The target is a DUF2203 domain-containing protein from Acidobacteriota: MSKRFTLAEAESLIPNVDRLLRQAVELKSGYANAARKIDSFQERIALMGGVIVDRGKVQEARDRRDDAAASLRSLIEQVQELGCLIKDLDIGLVDFPTTFRGREVYLCWKLGEPSIAYWHGVDEGFAGRKAIDQDFREHHEGDRAQ

The starting design is a 72-residue minibinder with two helices: MTRSEFRRYDRRLQRQFEAASEALKQAFEELEDSGDGDDEEARDAYSRAASLFFAILDLKMEARREYYYQAR

Here is the predicted structure of the unmutated complex.
């Protein structure tokens, strides 16, 4: 990981990260739905010899699956290019690297939270996160902007 | 699973995810390069890469959920 954030820097990204993650969750659901539809067609072919399957509907499901996959991969790349780490896509959990008192730690945010209010150590996760207090605010550091 | 076992597994899954993501990106680029034609082989290769990408993504998220959210 190359970028370390101040709290202010990470907060400025939250509207964008929120939007991208919500789109990613929808795309993941869309992929799963299309994949199930394709599986259903394949099951009919195996059971009935293919006579009842509409090729146009199969192609539509394949197109939807493929479009969702391409879009989701691109969205995950976009989130990662911002410098944050997706820790759980299903609940929209992300970490932003930062430094606290000389040690690498993570600012932690999840979809639905109004701001970044928590941090945790590199060996900890969501359950071990701690509230950002004045000590953290005064002694955390990001990379120098230049 | 223990903390060290989880960390080893999570790192392995992360490497596999990165490889699957790159493979999916490359398969998409090849599908685009074939144009709007009926290149079924390129589309099938893309579909397999996408299926693997999602399978590994799901394994990664499930492992993290089980380790960090598991009731004890």
């Amino acid at each position: 990981m190359s970028k370390r954030f101040t709290l202010a820097e990470a907060e400025s990204l939250i509207p964008n990260v929120d939007r991208l993650l919500r789109q990613a969750v929808e795309l993941k659901s869309g992929y799963a739905n299309a994949a199930r539809k394709i599986d259903s067609f394949q099951e009919r072919i195996a059971l009935m010899g293919g006579v009842i399957v509409d090729r146009g509907k199969v192609q539509e499901a394949r197109d939807r699956r493929d479009d969702a996959a391409a879009s989701l991969r691109s969205l995950i790349e976009q989130v990662q290019e911002l410098g944050c780490l997706i820790k759980d896509l299903d609940i929209g959990l992300v970490d932003f690297p930062t430094t606290f008192r000389g040690r690498e730690v993570y600012l932690c945010w999840k979809l639905g939270e109004p701001s970044i209010a928590y941090w945790h150590g590199v060996d900890e996760g969501f359950a071990g996160r701690k509230a950002i207090d004045q000590d953290f605010r005064e002694h955390h550091e990001g990379d120098r902007a230049q | 699973m223990t903390r060290s076992e989880f960390r080893r597994y999570d790192r392995r899954l992360q490497r596999q995810f990165e490889a699957a993501s790159e493979a999916l990106k490359q398969a998409f680029e090849e599908l685009e390069d074939s144009g709007d034609g009926d290149d079924e082989e390129a589309r099938d290769a893309y579909s397999r890469a996408a299926s693997l990408f999602f399978a590994i993504l799901d394994l990664k998220m499930e492992a993290r959920r089980e380790y960090y959210y598991q009731a004890r």

The site spans a helical face of the target, where Y31, A69, A70 and L72 lie among charged residues such as K28, R62, D66 and R73. It continues across the stretch from K87 to D90 to a loop around D123 and F126. The binder's second helix makes most of the contacts, with help from the first.

Each variant is built on the template, meaning the best design so far. All structures and binding outcomes here are computer predictions, not measurements.

Does L57A weaken or strengthen binding? It weakens it, according to the prediction. Binder L57, midway along the second helix, rests against target K28, and with alanine there the binder has no reliable placement. The shorter side chain probably leaves a gap where leucine supplied nonpolar packing.

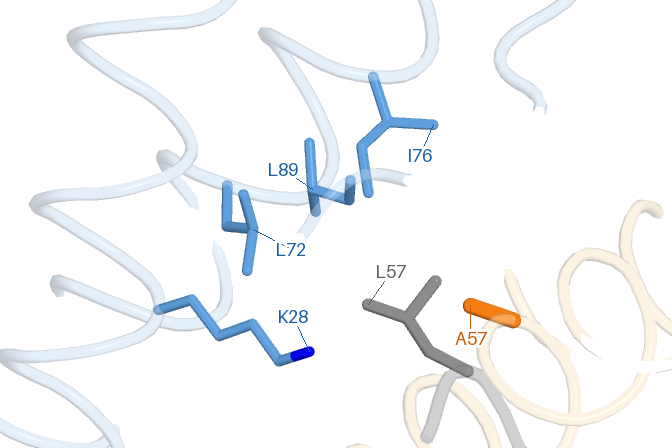
L57A is shown with the old side chain in gray, the new one in orange, and target K28, L72, I76 and L89 in blue. Dashes in these pictures mark polar contacts in a single prediction; the text counts only contacts that most of the models share.

Do R3K, R7K, A50E and F54L together affect binding? They seem to: predicted binding weakens. In the template, binder R3 and R7 form salt bridges with target D123, A50 grazes target Y31 and A69, and F54 nestles among target K28, Y31, A69 and L72. The variant yields no trustworthy complex. Shrinking F54 while putting a charge next door could spoil that patch, though no single change can be blamed.

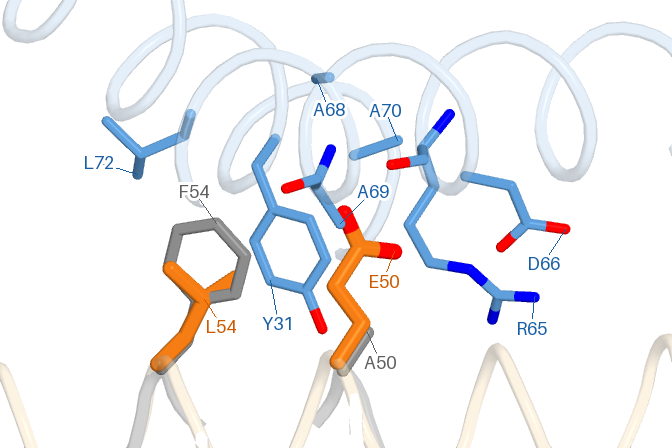
F54L and A50E are laid onto the template's pose near target Y31, D66, A69 and L72.

Is a variant with L24N, D44E and L57Q at least as good as the template? No, it is predicted to fall short. Binder L24 and L57 lean on target R73 and K28, respectively, and D44 pairs with target R62. The new contacts are uncertain. Since D44E keeps its charge, the switch from leucines to polar amides is the more natural suspect.

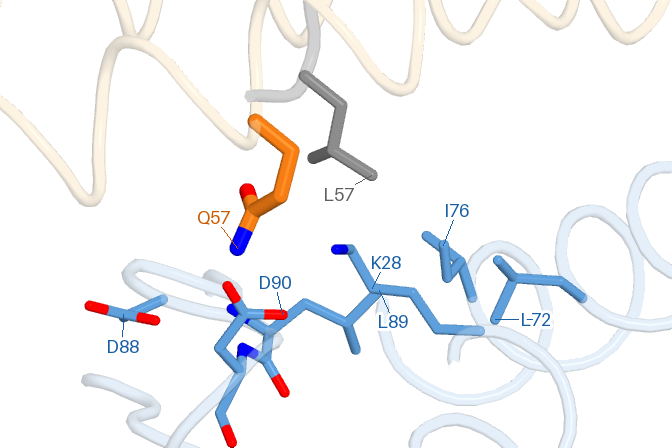
L57Q is shown among target K28, L72, I76 and L89.

How would binding shift with M61Q, R65H and Y68D? It would probably not shift, going by the prediction. Binder Q61 loses methionine's contact with target K87 but adds hydrogen bonds to D90 and the L89 backbone. Binder D68 stays against target G125 and bonds to the F126 backbone. Meanwhile, H65 gives up the salt bridges to target D88 and D90, and binder Y69 leaves target I91 and F126. Gains and losses may cancel, and the template stays.

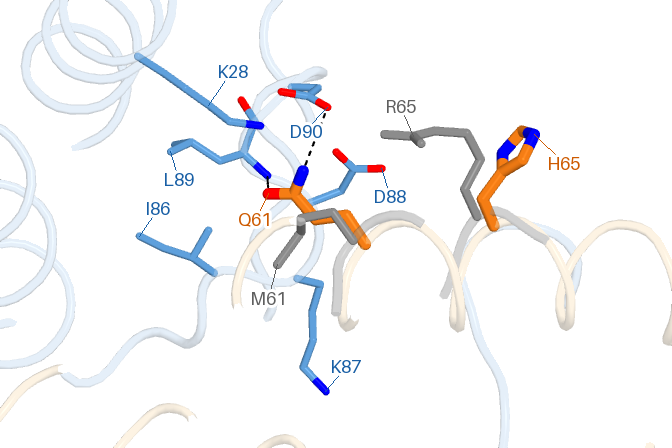
M61Q and R65H are shown beside target K87, D88, L89 and D90.

Is the R43L variant a stronger binder? No, it is predicted to be weaker. Binder R43, early in the second helix, sits near the like-charged target R62 but also forms salt bridges with target D63 and D66. Leucine cannot make those, and no dependable binding arrangement emerges. The attraction to the acids apparently outweighs any repulsion.

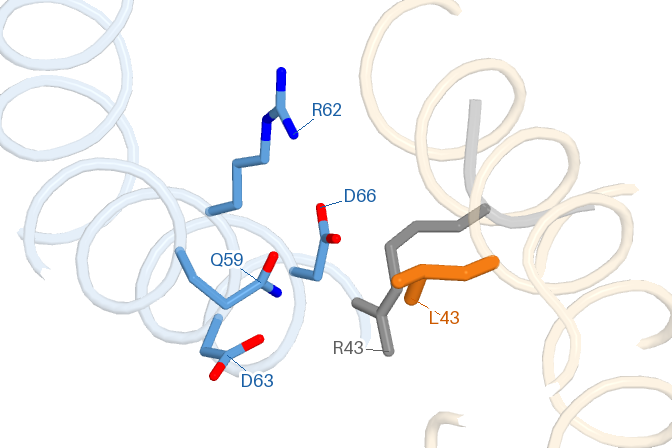
R43L is shown facing target Q59, R62, D63 and D66.

Do R7Y, S47K, S51E and Y68T weaken or strengthen binding? The model says they weaken it. In the template, binder R7 pairs with target D123, S47 hydrogen-bonds to target R65, S51 brushes target Y31, and Y68 lies on target G125. The variant's position is unresolved. Losing a salt bridge and bringing lysine near a target arginine are both plausible costs.

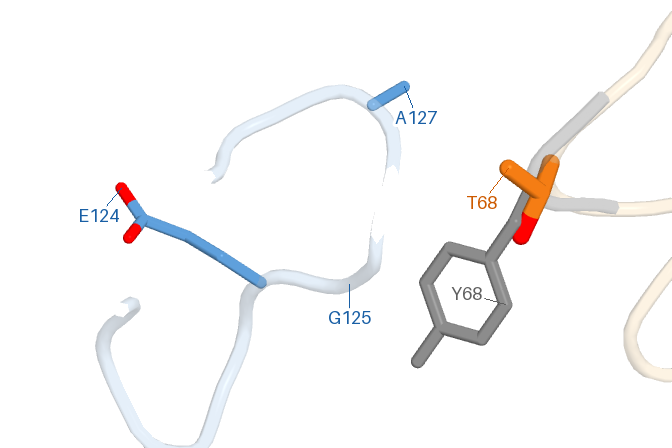
Y68T is laid onto the template's pose beside target E124, G125 and A127.

Does R64Y affect how the binder binds? It seems to: predicted binding improves greatly. Late in the second helix, binder R64 lies against target K87 and hydrogen-bonds to the I86 and K87 backbone. Tyrosine keeps the K87 packing, adds target L93 and F126, and bonds to the F126 backbone instead. Binder Y68 also gains contacts with target D123, E124 and A127.

An aromatic ring with a polar tip probably suits this spot because it can cover nonpolar side chains while bonding to the loop. R64Y joins the template.

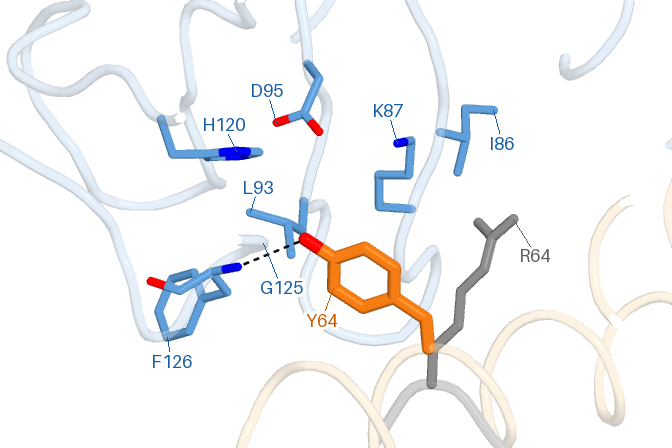
R64Y is shown among target I86, K87, L93 and F126.

Does Y68D alone at least match this new template? No, its predicted binding falls short. Binder Y68 spreads over target D123, E124 and G125 and shares a backbone hydrogen bond with A127. Aspartate instead touches G125, F126 and A127 and bonds to the F126 backbone, while binder Y69 loses its hold on target D88 and F126. Here the new contacts apparently fail to repay the losses.

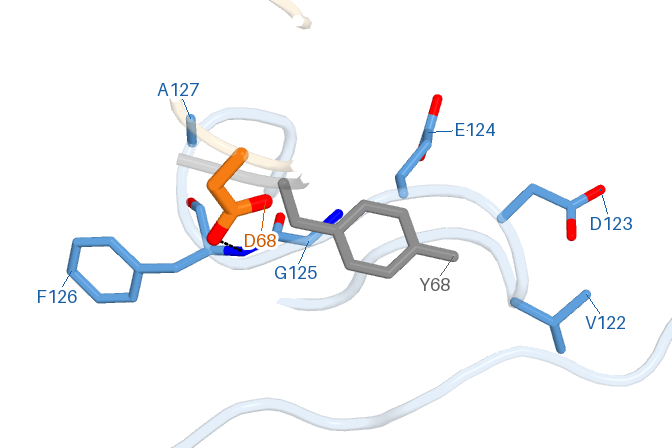
Y68D is shown along the target loop from V122 to A127.

How would binding shift if the binder took on R3K, L24Y and S47I? It is expected to weaken sharply. Binder K3 keeps the salt bridge to target D123. Y24 still touches target R73 and adds hydrogen bonds to the A69 and A70 backbone, while I47 trades a hydrogen bond with target R65 for packing. Elsewhere, binder F28 leaves target A70, and binder E40 loses its salt bridge to target R62. The bulkier side chains may unsettle the fit along the helix.

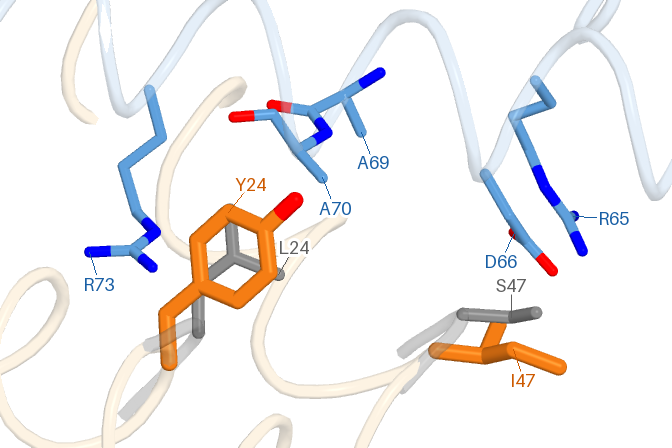
L24Y and S47I are shown against target R65, A69, A70 and R73.

Is the L24E variant a stronger binder? No, it comes out weaker in the model. Glutamate keeps this first-helix position against target R73 and adds a salt bridge to it, while binder F54 loses contact with target K28. A new charge pair need not be a net gain, perhaps because pulling water away from a carboxylate is costly.

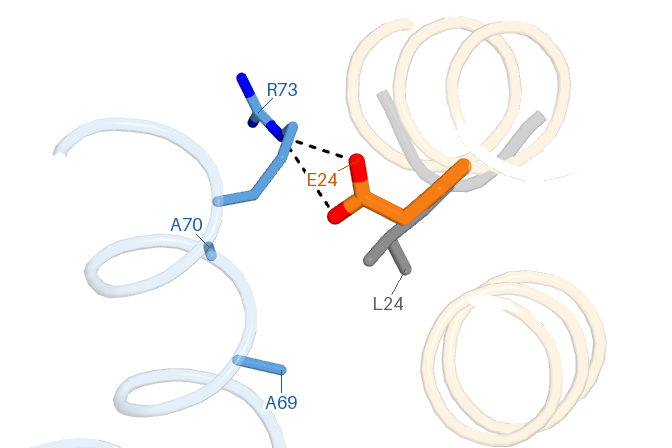
L24E is shown beside target A69, A70 and R73.

Do Y46K, S51Q and A71Q weaken or strengthen binding? They are predicted to strengthen it. Binder K46 stays on target D66 without tyrosine's hydrogen bonds to the backbone. Q51 reaches target R65, where serine only brushed target Y31, and Q71 just grazes target A127. On the first helix, S21 now meets target R73, and L24 gains target A69 and A70.

Salt bridges from binder E40 to target R62 and from binder R43 to target D66 disappear, so closer seating of the first helix may be what pays. No change is isolated, and all three enter the template.

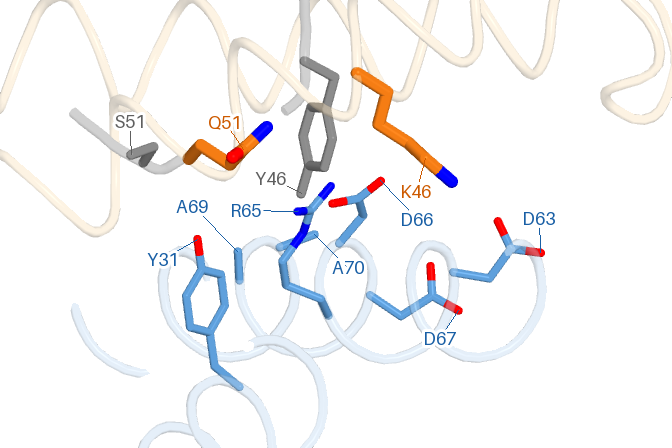
Y46K and S51Q are shown near target Y31, R65, D66 and A70.

Do L24H, A50N and F54V make a difference? They seem to: modelled binding weakens greatly. Binder H24 hydrogen-bonds to target R73 but loses leucine's packing on A69 and A70. N50 moves from touching target D66 to bonding with its backbone, and V54 touches target Y31 and A69 but no longer reaches K28 or L72. Binder F17, S21 and K25 also lose contacts. The added hydrogen bonds look like a poor exchange for that packing.

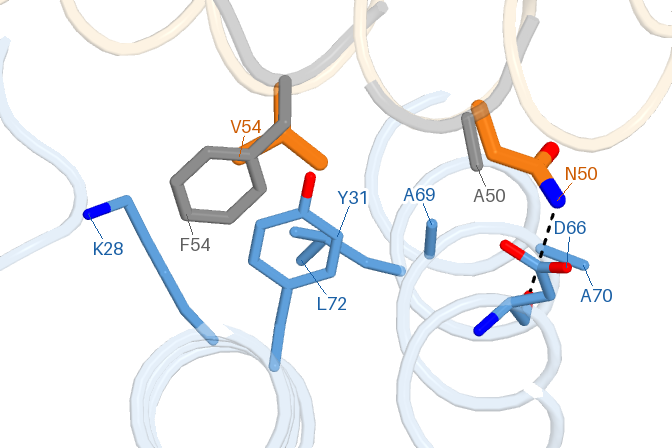
F54V and A50N are shown among target K28, Y31, D66, A69 and L72.

Does a variant with F17L, F53V, F54L and Y64R clear the bar set by the template? No, it is predicted to fall far short. Every change removes a ring from the interface: F17 from target I76, F53 from target R73, F54 from the patch around target Y31, and Y64 from target K87 and L93. No convincing complex results, plausibly because so much packing surface goes at once.

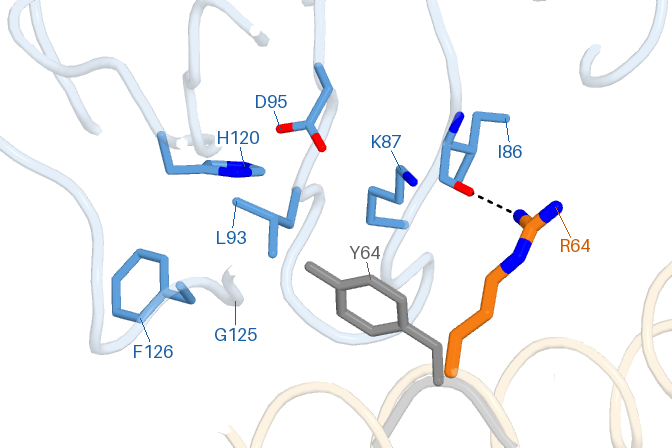
Y64R is shown near target K87, L93 and F126.

How would binding respond to S21W, F53E, M61V and R65K? The prediction is a steep drop. In the template, binder S21 and F53 touch target R73, M61 lies across target K28, D88 and L89, and binder R65 pairs with target D88 and D90. The variant cannot be placed with confidence, so crowding by tryptophan and lost packing at 53 and 61 are only possible explanations.

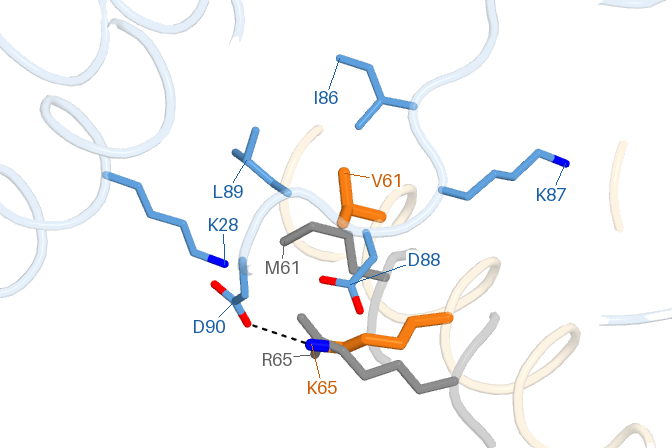
M61V and R65K are shown beside target K28, D88, L89 and D90.

Is the variant with F54M, M61Q and Y64R a stronger binder? No, it is predicted to bind about as well. Binder M54 keeps target Y31 and L72 and swaps K28 for A69. Q61 gives up target K28 and D88 but hydrogen-bonds to the L89 backbone. R64 loses tyrosine's contacts with target L93 and F126 and only skims K87. Given the earlier gain from tyrosine, the contacts don't explain the tie. The template is unchanged.

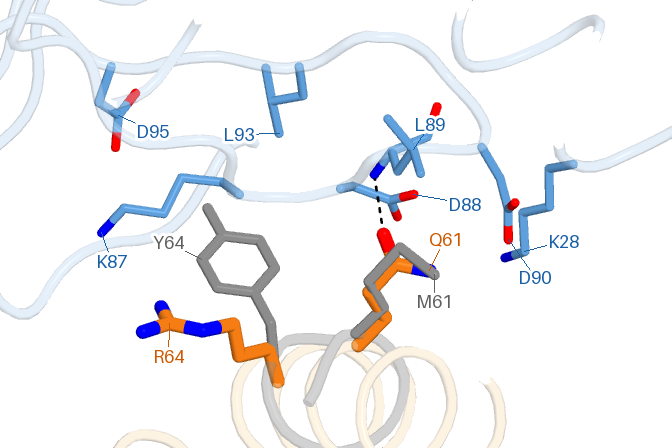
M61Q and Y64R are shown with target K87, D88, L89 and L93.

Do F28D, F54M, Y68D and R72Q weaken or strengthen binding? They strengthen it in the model. Binder D28 keeps contact with target A70, though it brings a like charge near target D67. M54 again covers target Y31, A69 and L72. D68 leaves target D123 and E124 to hydrogen-bond with the backbone of F126 and A127, and the binder's last residue, formerly without a lasting contact, settles on A127 as Q72.

Y68D alone lowered predicted binding in an earlier template, so either its effect depends on its surroundings or the other changes outweigh it. All four are carried forward.

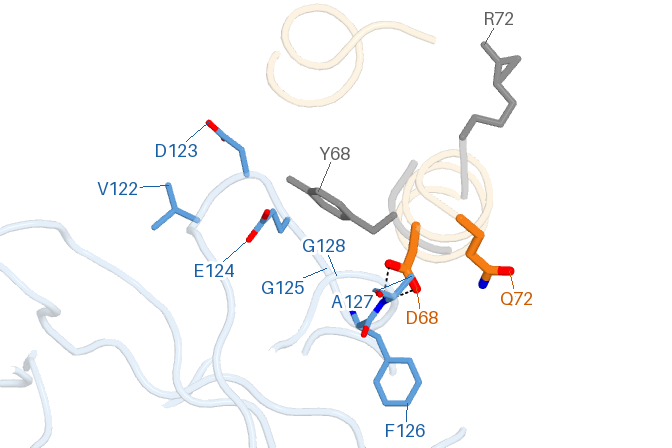
Y68D and R72Q are shown along the target loop from V122 to G128.

Does R3K by itself affect binding? It doesn't appear to in the prediction. Near the start of the first helix, lysine rests against target D123 just as arginine does, suggesting that either long, positive side chain will serve. The template keeps R3.

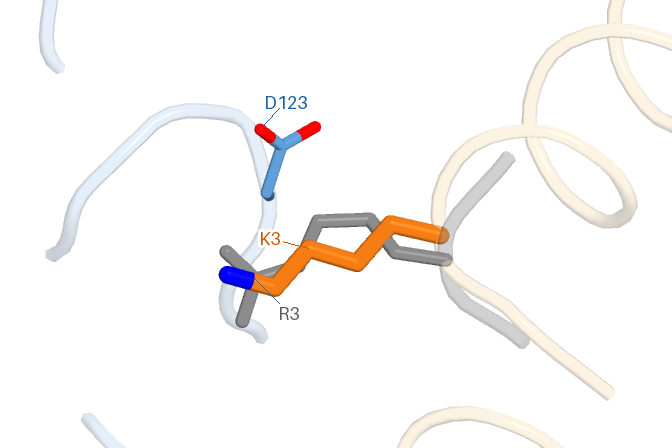
R3K is shown next to target D123.

The best design overall carries F28D, Y46K, S51Q, F54M, R64Y, Y68D, A71Q and R72Q. Its modelled interface is confident, and it is predicted to bind far better than the starting design.

Its sequence is: MTRSEFRRYDRRLQRQFEAASEALKQADEELEDSGDGDDEEARDAKSRAAQLFMAILDLKMEAYREYDYQQQ

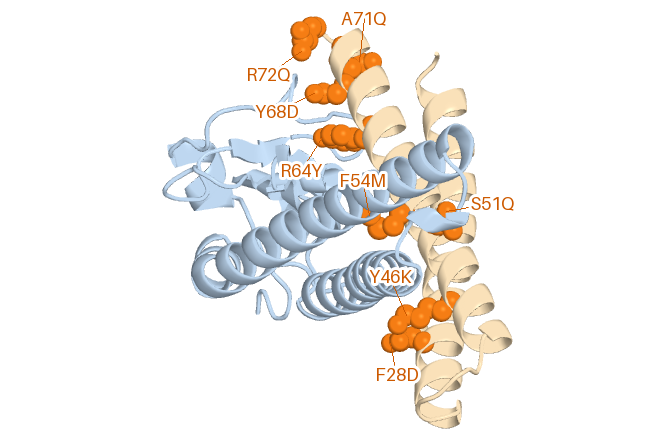
The whole final complex is shown with the target in pale blue, the binder in pale orange, and side chains that differ from the start as orange spheres.

So what does this target want from a binder? The predictions favor sizeable nonpolar side chains along the middle of the second helix: phenylalanine or methionine at 54 against target Y31 and L72, and leucine at 57, flanked by F53 and M61. Glutamine at 61 is tolerated in combination. Tyrosine at 64, linking target K87 and L93 to the F126 backbone, gives the only gain traced to a single change, although one combination holds level without it. On the first helix, leucine is favored at 24, over target A69, A70 and R73.

Around that core, the favored design matches the target's charges. Binder R7 pairs with target D123, R43 with target D63, D44 with target R62, K46 with target D67, D58 with target K28, and binder R65 with target D88 and D90. Of these, only R43 is tested alone. At binder position 68, tyrosine can cover the target loop or aspartate can bond to its backbone, but aspartate appears in an improved design only alongside other changes.

The predictions argue against trimming binder L57 to alanine, replacing R43 with leucine, or stripping several aromatic contacts at once. Every variant with a polar or bulkier residue at 24 also fares worse, as do the combinations with leucine or valine at 54 and those with a larger polar residue at 50. Above all, they suggest caution about giving up snug packing on the target's helical face for an extra hydrogen bond or salt bridge.